# Computational notebook: antibody mutants against BolA

The target is cell division protein BolA from Gammaproteobacteria.

Target sequence: MTQLNNEIIQQKLREKISDAAEIRVAFDGSKAHIIVVLEAFASMRRIQKQQLIYGALEAEIADGSIHAVTMETLTPEEWDKVKMFR

Starting antibody, heavy and light variable domains: VH: QVQLQQPGAEVVKPGASVRLSCKASGYIFTLYPMNWVKQRPGQGLEWIGNIFLADRITNHNEKFKSKATLTADTSSSTAYMQLSSLTSDDSAVYYCARGLDIPKNKEYWGQGTTLTVSS VL: DVQMTQSPASLSVSVGETVTITCRASENIKDLIAWYQQKQGKSPQLLVYAADILGAGVPSRFSGSGSGTQYSLKINSLQSEDFGSYYCQHLSDNSSTFGSGTKLEIK

Structure prediction before any mutation:
Amino acid sequence: MTQLNNEIIQQKLREKISDAAEIRVAFDGSKAHIIVVLEAFASMRRIQKQQLIYGALEAEIADGSIHAVTMETLTPEEWDKVKMFR
Amino acid sequence: QVQLQQPGAEVVKPGASVRLSCKASGYIFTLYPMNWVKQRPGQGLEWIGNIFLADRITNHNEKFKSKATLTADTSSSTAYMQLSSLTSDDSAVYYCARGLDIPKNKEYWGQGTTLTVSS
Amino acid sequence: DVQMTQSPASLSVSVGETVTITCRASENIKDLIAWYQQKQGKSPQLLVYAADILGAGVPSRFSGSGSGTQYSLKINSLQSEDFGSYYCQHLSDNSSTFGSGTKLEIK
């Protein structure tokens, strides 16, 4: 059984969102916090952004290897303004 | 809720070393760097450095590069700062601080550890 | 390293007055600046980040402004609870510098 980690989750997200400027993942073995920086978010509603990320991790959510996902979805412009204050 | 828990006080002798702790809770520990800040009595704030917990990269204010060593234990969600070769100039309050939660517009600081270097 | 020159070092002012505190950077810092309030014996509290964005719960009488090398924190209609020390902070990906601080005393 391959154990899920930050790098595996990041790779799955990158496969589905190949034009993301930035993908960051923090996974504690149960919960994942995901940051995606993507220009296309400028034209998306909140639910569309959520569905994009959930869709990339559909299998892991369904089989219970990820119990909860929280996310930050920003354009590169939004990210550049605030990223240094994290 | 996010908390950064620091011991209130430490008393140490000149020439010794001390390891200050900052125990984080309420968030995924590796998501944010941990910052350390010094404040001598009646003085301003000085940034000591930070540690990026996912890859253990550290950055230091040059003034503190040989004084402070930043480490962490991800299994206990605890950041550490070791101060070496202590002198009276090291007597200060030391804060740990986690950066901004952008969606909530909120930063988190520990309450500080008062270090007294005394013979 | 970026130097942050904060002024004034102290102020004594009356409730209801407007206060401006400034920080000048030794180079263009591209709005990478935060402002803090610190009450005696307490941890610093974030007021403003990214030059002009208010932190959570910060009263609207506080505002930040500036660009390039010169930045300001403004307190309109000063209240008695606003006394304390104020600091600017420049942040980059590998370093940070605080200004020297401004002690705000209420007459």

Every structure and every binding outcome below is computed by structure prediction; nothing here has been measured. Residues are numbered sequentially along each chain as shown.

## Light p.Leu32Tyr

Light Leu32 sits in CDR-L1, where its greasy side chain rests on target Met84 and Phe85. This mutation swaps it for tyrosine, which is larger, aromatic and carries a hydroxyl.

Predicted affinity is higher, and the mutant becomes the working design. Tyr32 keeps both hydrophobic neighbors, and its side chain adds a hydrogen bond to the backbone of target Asp80. A broad ring that also has a polar end probably suits this mixed surface better than leucine does, though the model cannot say which feature matters more.

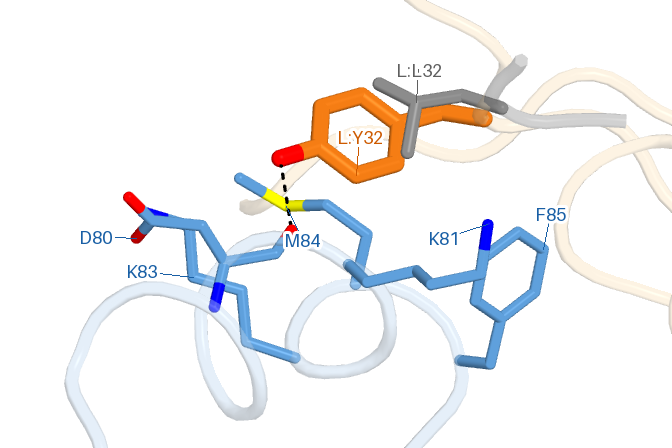
Close-up of light p.Leu32Tyr, with the old side chain in gray, the new one in orange and target residues Asp80, Lys81, Lys83, Met84 and Phe85 in blue. Here and below, any dashes link polar atoms that lie close in one sampled model; the description keeps to bonds found in a majority of the models.

## Heavy p.Gly99Asp + p.Pro103His

Both mutations fall in CDR-H3. Heavy Gly99 makes only slight contact with target Phe85 and Arg86, while heavy Pro103 lies against target Glu72. The mutant puts an acid at the first position and an imidazole at the second.

It is a far poorer predicted binder, so the working design stands. The model gives no reliable placement for either new residue, so there are no contacts from which to explain the fall, and the two mutations cannot be judged separately.

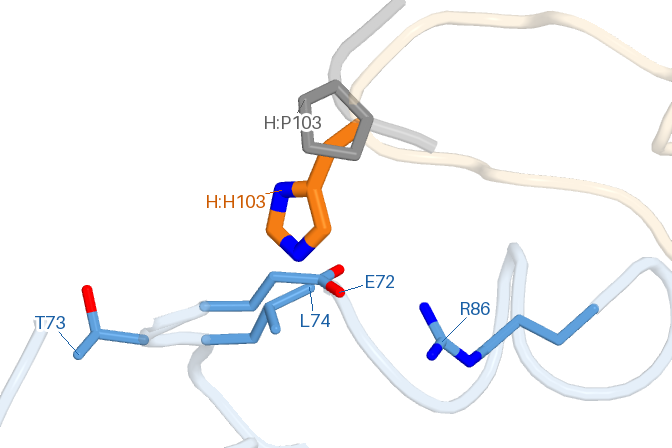
Close-up of heavy p.Pro103His, laid onto the earlier design's pose, with target residues Glu72, Thr73, Leu74 and Arg86.

## Light p.Tyr49Ala + p.Asp52Tyr

Light Tyr49, a framework residue beside CDR-L2, packs its ring on target Phe85. Light Asp52, in CDR-L2, lies near target Lys81 but makes little contact in this model. The mutant shrinks the first to alanine and turns the second into tyrosine.

Predicted affinity falls steeply, and the mutant is dropped. Ala49 has only a trace of contact with Phe85, and Tyr52 finds no lasting partner on the target. Light Ala50 and Ile53 also lose their packing on Lys81. Loss of the aromatic surface at 49 is a likely contributor, but the pair was tested together, so the blame cannot be divided.

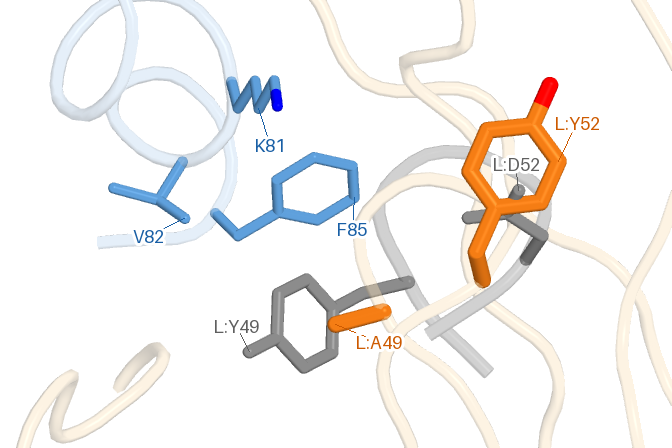
Close-up of light p.Tyr49Ala + p.Asp52Tyr, with target residues Lys81, Val82 and Phe85.

## Heavy p.Pro103Arg + light p.Tyr32Asp + light p.Ile53Glu

Three charged residues go in at once. Heavy Pro103 packs on target Glu72; light Tyr32 covers Met84 and Phe85 and hydrogen-bonds to the backbone of Asp80; light Ile53, in CDR-L2, lies along Lys81. On charge alone, arginine facing Glu72 and glutamate facing Lys81 look like plausible partners, whereas aspartate at light 32 would face a hydrophobic patch.

The mutant is a much poorer predicted binder, and the working design is kept. None of the three new side chains has a trustworthy modelled position. Replacing an aromatic ring with a small acid beside Met84 and Phe85 may be costly, but the three mutations are not separated.

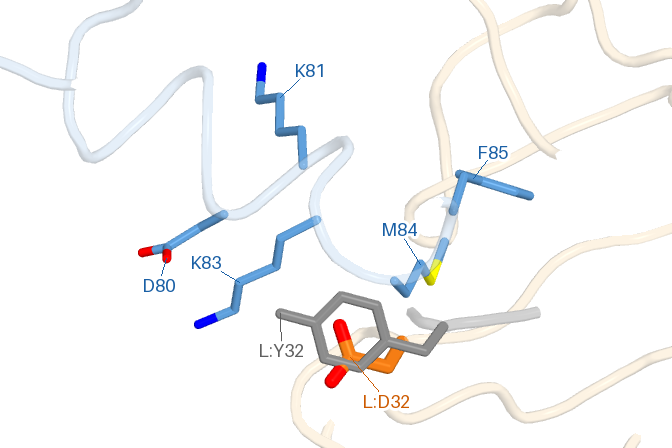
Close-up of light p.Tyr32Asp, with target residues Asp80, Lys81, Lys83, Met84 and Phe85.

## Heavy p.Leu31Ala + p.Tyr32His

These neighbors are in CDR-H1. Heavy Leu31 packs on target Ala26 and His33, and heavy Tyr32 packs on target Arg86. The mutant trims the first to alanine and gives the second a smaller, more polar ring.

Predicted affinity rises, and both mutations are carried forward. Ala31 still touches His33, and its backbone now hydrogen-bonds to Arg86. His32 forms a hydrogen bond with Arg86 as well, and heavy Ile28 gains contact with His33. A smaller residue at 31 may let the loop settle closer to the target, but the pair shares the credit.

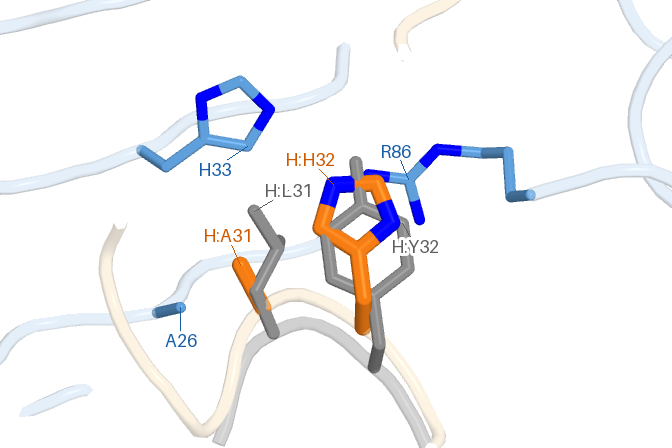
Close-up of heavy p.Leu31Ala + p.Tyr32His, with target residues Ala26, His33 and Arg86.

## Heavy p.Ile28Val + p.His32Phe + p.Pro103Met

Heavy Ile28, in CDR-H1, packs on target Ala26, Lys31, Ala32 and His33. Heavy His32 hydrogen-bonds to Arg86, and heavy Pro103 packs on Glu72. The mutant shortens the first slightly, exchanges the second for a nonpolar ring and gives the third a long, flexible side chain.

This is a better predicted binder, and it becomes the working design with all three mutations. Val28 keeps most of its contacts, losing only Ala32. Phe32 packs on both His33 and Arg86, and Met103 stays on Glu72. Nearby, heavy Pro33 now touches Arg86, and the backbone of heavy Ile102 hydrogen-bonds to Glu72, although heavy Asp101 comes close to that same acid, an unfavorable pairing. The wider packing around Arg86 may help; no single mutation can claim the gain.

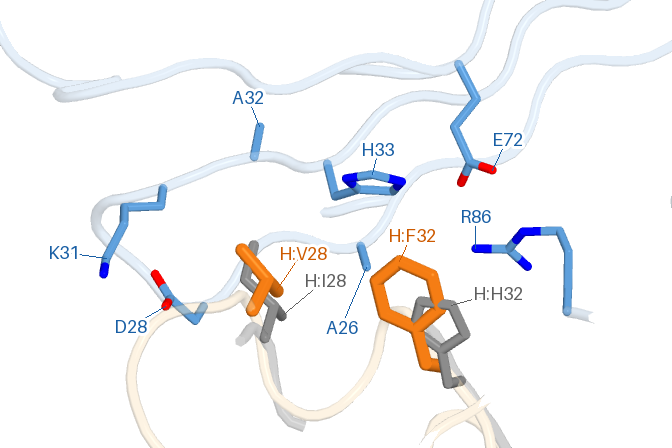
Close-up of heavy p.Ile28Val + p.His32Phe, with target residues Ala26, Asp28, Lys31, Ala32, His33, Glu72 and Arg86.

## Heavy p.Ala31Phe

Heavy Ala31 packs on target His33, and its backbone hydrogen-bonds to Arg86. The mutation replaces a methyl group with a full aromatic ring.

Predicted affinity is far lower, and alanine stays. Phe31 actually touches more of the target: Val25, Ala26, His33, Ile35 and Arg86, with the backbone hydrogen bond intact. What disappears is the backbone hydrogen bond from heavy Ile102 to Glu72. The ring is probably too bulky here, disturbing the neighboring loop more than its added contacts repay.

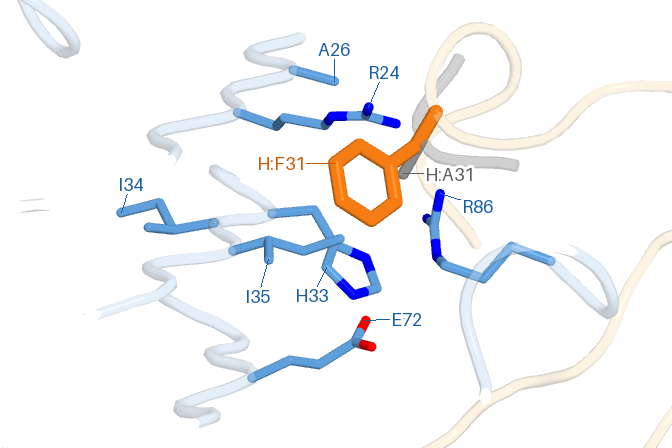
Close-up of heavy p.Ala31Phe, with target residues Arg24, Ala26, His33, Ile34, Ile35, Glu72 and Arg86.

## Light p.Tyr32Trp

Light Tyr32 packs on target Met84 and Phe85 while its side chain hydrogen-bonds to the backbone of Asp80. Tryptophan offers a larger aromatic surface in its place.

Predicted affinity is essentially unchanged, and the working design keeps tyrosine. Trp32 still covers Met84 and Phe85 but lacks the hydrogen bond to Asp80. The extra ring area may offset that loss, or the bond may be worth little.

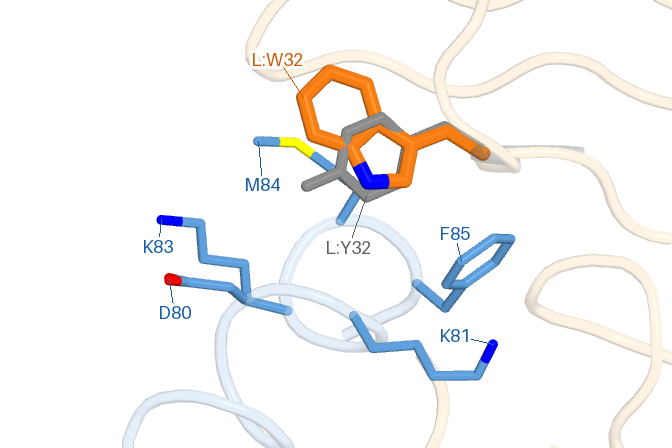
Close-up of light p.Tyr32Trp, with target residues Asp80, Lys81, Lys83, Met84 and Phe85.

## Heavy p.Ala31Asp + p.Asp101Met

Heavy Ala31 touches His33 and hydrogen-bonds through its backbone to Arg86. Heavy Asp101, in CDR-H3, sits near target Glu72, acid against acid. The mutant places a negative charge close to Arg86 and removes the one near Glu72, so simple charge counting favors both changes.

Even so, it is a far poorer predicted binder and is set aside. Asp31 does form a salt bridge with Arg86, but Met101 has no steady contact, and heavy Val28 and Phe32 both lose their packing on His33. The new charge pair may come at the expense of the loop's hydrophobic fit; which mutation does the harm remains open.

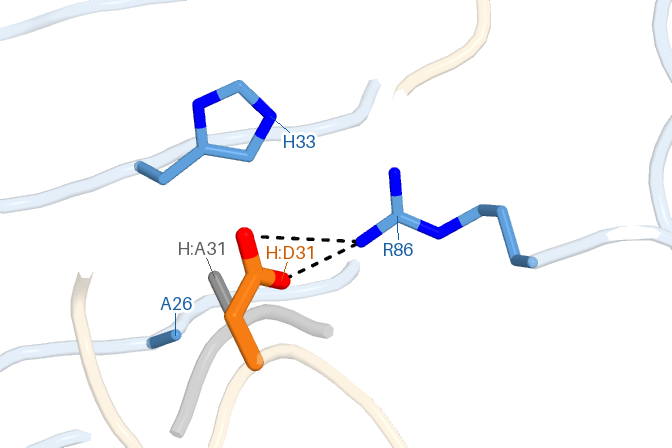
Close-up of heavy p.Ala31Asp, with target residues Ala26, His33 and Arg86.

## Heavy p.Phe32Tyr + light p.Asp52Asn

Heavy Phe32 packs on target His33 and Arg86, and light Asp52 forms a salt bridge with target Lys81. The mutant adds a hydroxyl to the ring and removes the charge from the acid.

Predicted affinity barely moves, and the working design remains as it was. Tyr32 keeps the same two neighbors, while Asn52 hardly reaches Lys81. The aromatic ring seems to be what counts at heavy 32, and the salt bridge may add little, unless two opposite effects are cancelling.

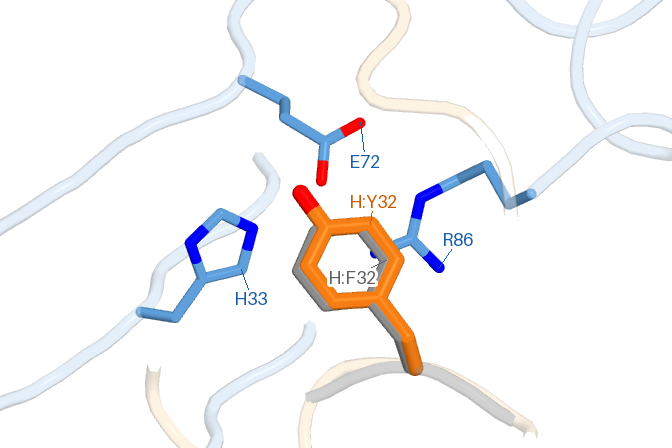
Close-up of heavy p.Phe32Tyr, with target residues His33, Glu72 and Arg86.

## Heavy p.Val28Ile + p.Phe32Arg

Heavy Val28 packs on Ala26, Lys31 and His33 of the target, and heavy Phe32 on His33 and Arg86. The mutant lengthens the first by one carbon and swaps the second's ring for a positive charge.

The mutant is a poorer predicted binder, and neither mutation is kept. Ile28 gains contacts with Asp28 and Ala32. Arg32 forms a salt bridge with Glu72, yet it also crowds the like-charged Arg86 and gives up His33. Repulsion from Arg86 and the missing ring are plausible costs, though the mutations were tested jointly.

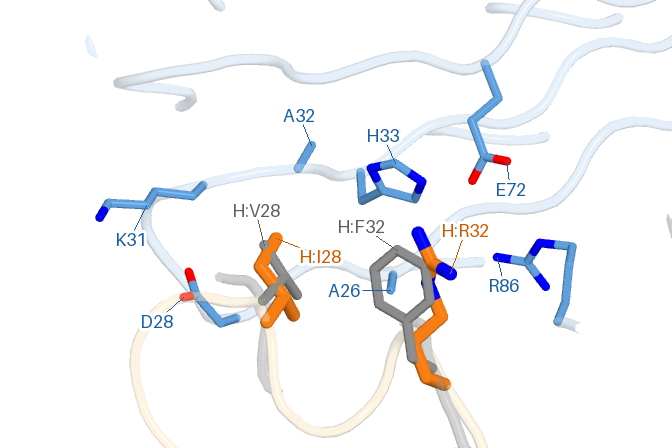
Close-up of heavy p.Val28Ile + p.Phe32Arg, with target residues Ala26, Asp28, Lys31, Ala32, His33, Glu72 and Arg86.

## Heavy p.Glu107Ile

Heavy Glu107 lies toward the end of CDR-H3 and only grazes target Phe85. The mutation trades its charge for a branched hydrophobic side chain.

No real change in predicted affinity follows, and glutamate is retained. Ile107 has no steady contact with the target, which fits a position at the margin of the interface.

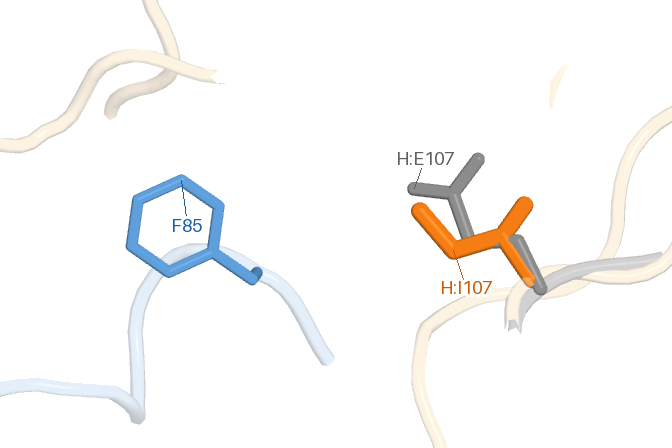
Close-up of heavy p.Glu107Ile, with target residue Phe85.

## Heavy p.Gly99Ala + light p.Ser95Thr

Heavy Gly99 makes faint contact with Phe85 and Arg86, and light Ser95, in CDR-L3, has no steady target contact. Each mutation adds a single methyl group.

Predicted affinity holds about level, and the working design is not altered. Ala99 still brushes Phe85, and Thr95 remains uninvolved. Light Tyr32 and Ala34 lose their packing on Phe85 in this model, a shift the contacts do not explain.

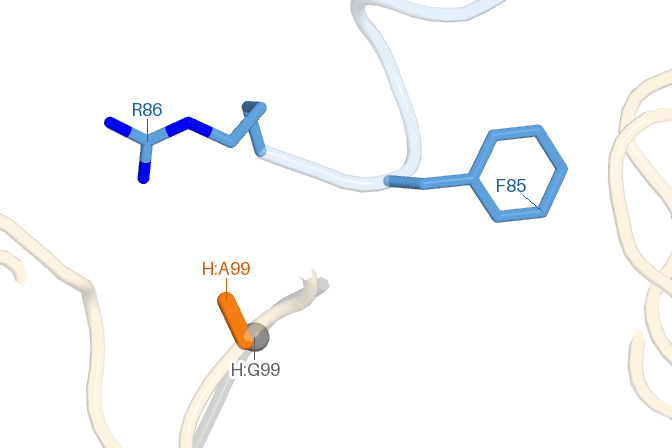
Close-up of heavy p.Gly99Ala, with target residues Phe85 and Arg86.

## Heavy p.Ile102Leu

Heavy Ile102, in CDR-H3, packs on target Leu74, Trp79, Val82 and Arg86, and its backbone hydrogen-bonds to Glu72. Leucine has the same size and greasiness with a different branching.

The two are near equals in predicted affinity, and isoleucine stays. Leu102 preserves every contact and also packs on Glu72. Similar bulk and hydrophobicity likely explain the tie.

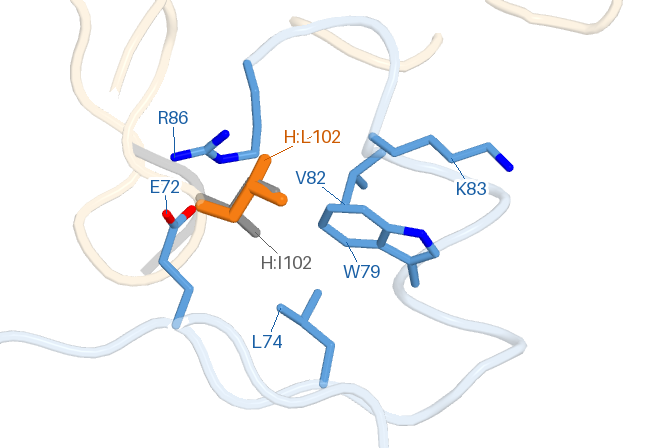
Close-up of heavy p.Ile102Leu, with target residues Glu72, Leu74, Trp79, Val82, Lys83 and Arg86.

## Light p.Ile53Leu

Light Ile53, in CDR-L2, packs on target Lys81, presumably against the aliphatic part of that side chain. This is the same isoleucine-to-leucine exchange, now on the light chain.

Again predicted affinity is much the same, and the working design is unchanged. Leu53 packs on Lys81 as before, so either shape appears to serve.

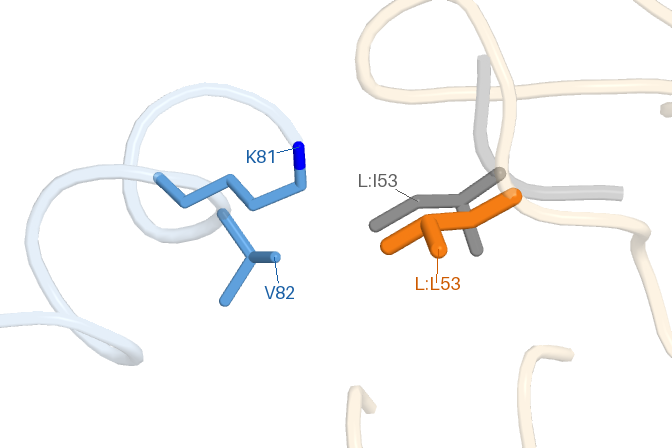
Close-up of light p.Ile53Leu, with target residues Lys81 and Val82.

## Heavy p.Val28Ala + light p.Tyr49Asp

Heavy Val28 packs on Ala26, Lys31 and His33, while light Tyr49 packs on Val82 and Phe85. The mutant cuts the first back to a methyl group and replaces the second's ring with a small acid.

Predicted affinity drops sharply, and the mutant is rejected. Neither new residue has a dependable modelled position. Placing a charge where a ring met Val82 and Phe85 is a likely problem, but the share owed to Ala28 is unknown.

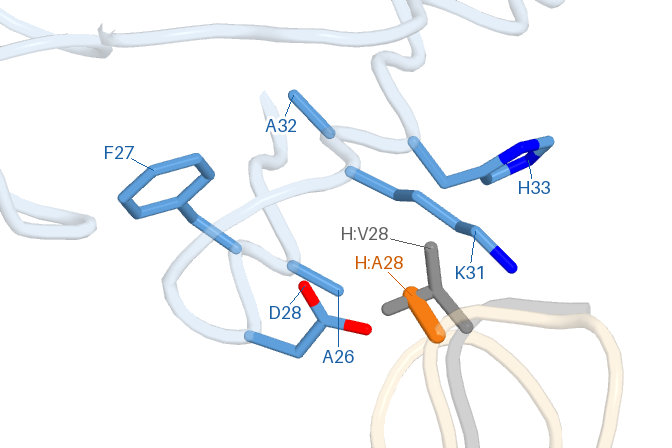
Close-up of heavy p.Val28Ala, with target residues Ala26, Phe27, Asp28, Lys31, Ala32 and His33.

## Light p.Tyr32Phe

Light Tyr32 packs on Met84 and Phe85 and hydrogen-bonds to the backbone of Asp80. Phenylalanine keeps the ring and removes only the hydroxyl.

The mutant matches the working design in predicted affinity, and tyrosine is kept. Phe32 retains both hydrophobic contacts without the hydrogen bond, which suggests that the ring does most of the work.

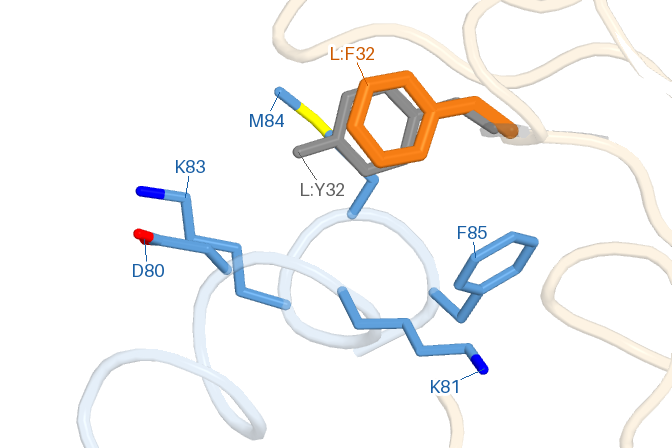
Close-up of light p.Tyr32Phe, with target residues Asp80, Lys81, Lys83, Met84 and Phe85.

## Heavy p.Pro33Thr + heavy p.Gly99Ile + light p.Asp52Gly

Heavy Pro33, in CDR-H1, packs on target Arg86; heavy Gly99 lightly touches Phe85 and Arg86; light Asp52 holds its salt bridge with Lys81. The mutant makes the first more polar, the second much bulkier and the third bare.

It is a far poorer predicted binder, and the working design stays in place. Thr33 and Ile99 make only marginal contact, and Gly52 none that lasts. Bulk at 99 and weaker packing at 33 are both possible causes, and the combination does not separate them.

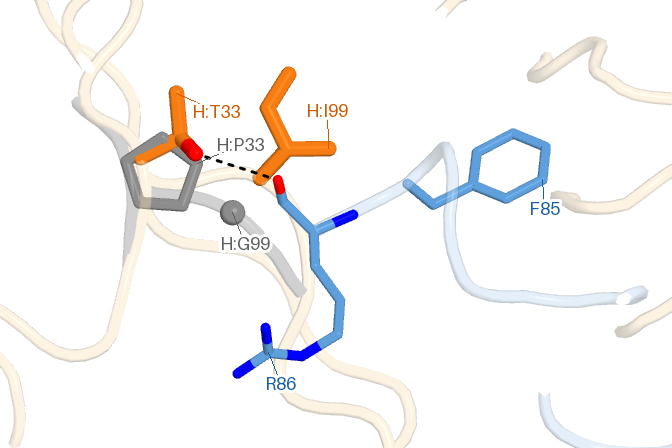
Close-up of heavy p.Pro33Thr + p.Gly99Ile, with target residues Phe85 and Arg86.

## The final design

The best design is the one reached with heavy p.Ile28Val + p.His32Phe + p.Pro103Met. Relative to the start it carries heavy Val28, Ala31, Phe32 and Met103 and light Tyr32, and its predicted affinity is much higher.

Final antibody, heavy and light variable domains: VH: QVQLQQPGAEVVKPGASVRLSCKASGYVFTAFPMNWVKQRPGQGLEWIGNIFLADRITNHNEKFKSKATLTADTSSSTAYMQLSSLTSDDSAVYYCARGLDIMKNKEYWGQGTTLTVSS VL: DVQMTQSPASLSVSVGETVTITCRASENIKDYIAWYQQKQGKSPQLLVYAADILGAGVPSRFSGSGSGTQYSLKINSLQSEDFGSYYCQHLSDNSSTFGSGTKLEIK

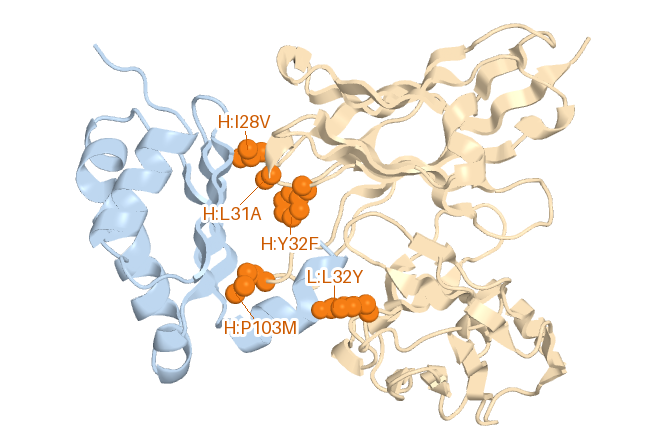
The whole final complex, with the target in pale blue, the binder in pale orange and the side chains that differ from the start as orange spheres.

## What this target wants from a binder

The predictions favor a largely hydrophobic interface, with the light chain covering Lys81, Val82, Met84 and Phe85 and the heavy chain wrapping His33, Glu72 and Arg86.

Light 32 wants an aromatic ring: tyrosine improves on leucine, and tryptophan and phenylalanine match it, so the hydrogen bond to Asp80 looks optional. Light 49 probably wants its tyrosine, since both mutants lacking it fare far worse, though each carried another mutation. Light 53 accepts isoleucine or leucine. At light 52, the salt bridge with Lys81 seems dispensable, with asparagine tolerated in a paired test.

On the heavy chain, position 31 favors a small residue. Phenylalanine alone is strongly unfavorable there, despite touching more of the target. Position 32 favors an aromatic ring beside Arg86, and arginine appears in a poorer mutant. Position 28 suits valine in the best design; alanine is suspect but never tested alone. Position 102 takes isoleucine or leucine equally well, and methionine at 103 belongs to an improving combination.

What to avoid, as far as these predictions go, is bulk at heavy 31 and, more tentatively, charge within the hydrophobic contacts or large side chains at heavy 99. Extra contacts or a new salt bridge are not enough by themselves: several mutants gain them and are still predicted to bind less well, perhaps because the surrounding fit is lost.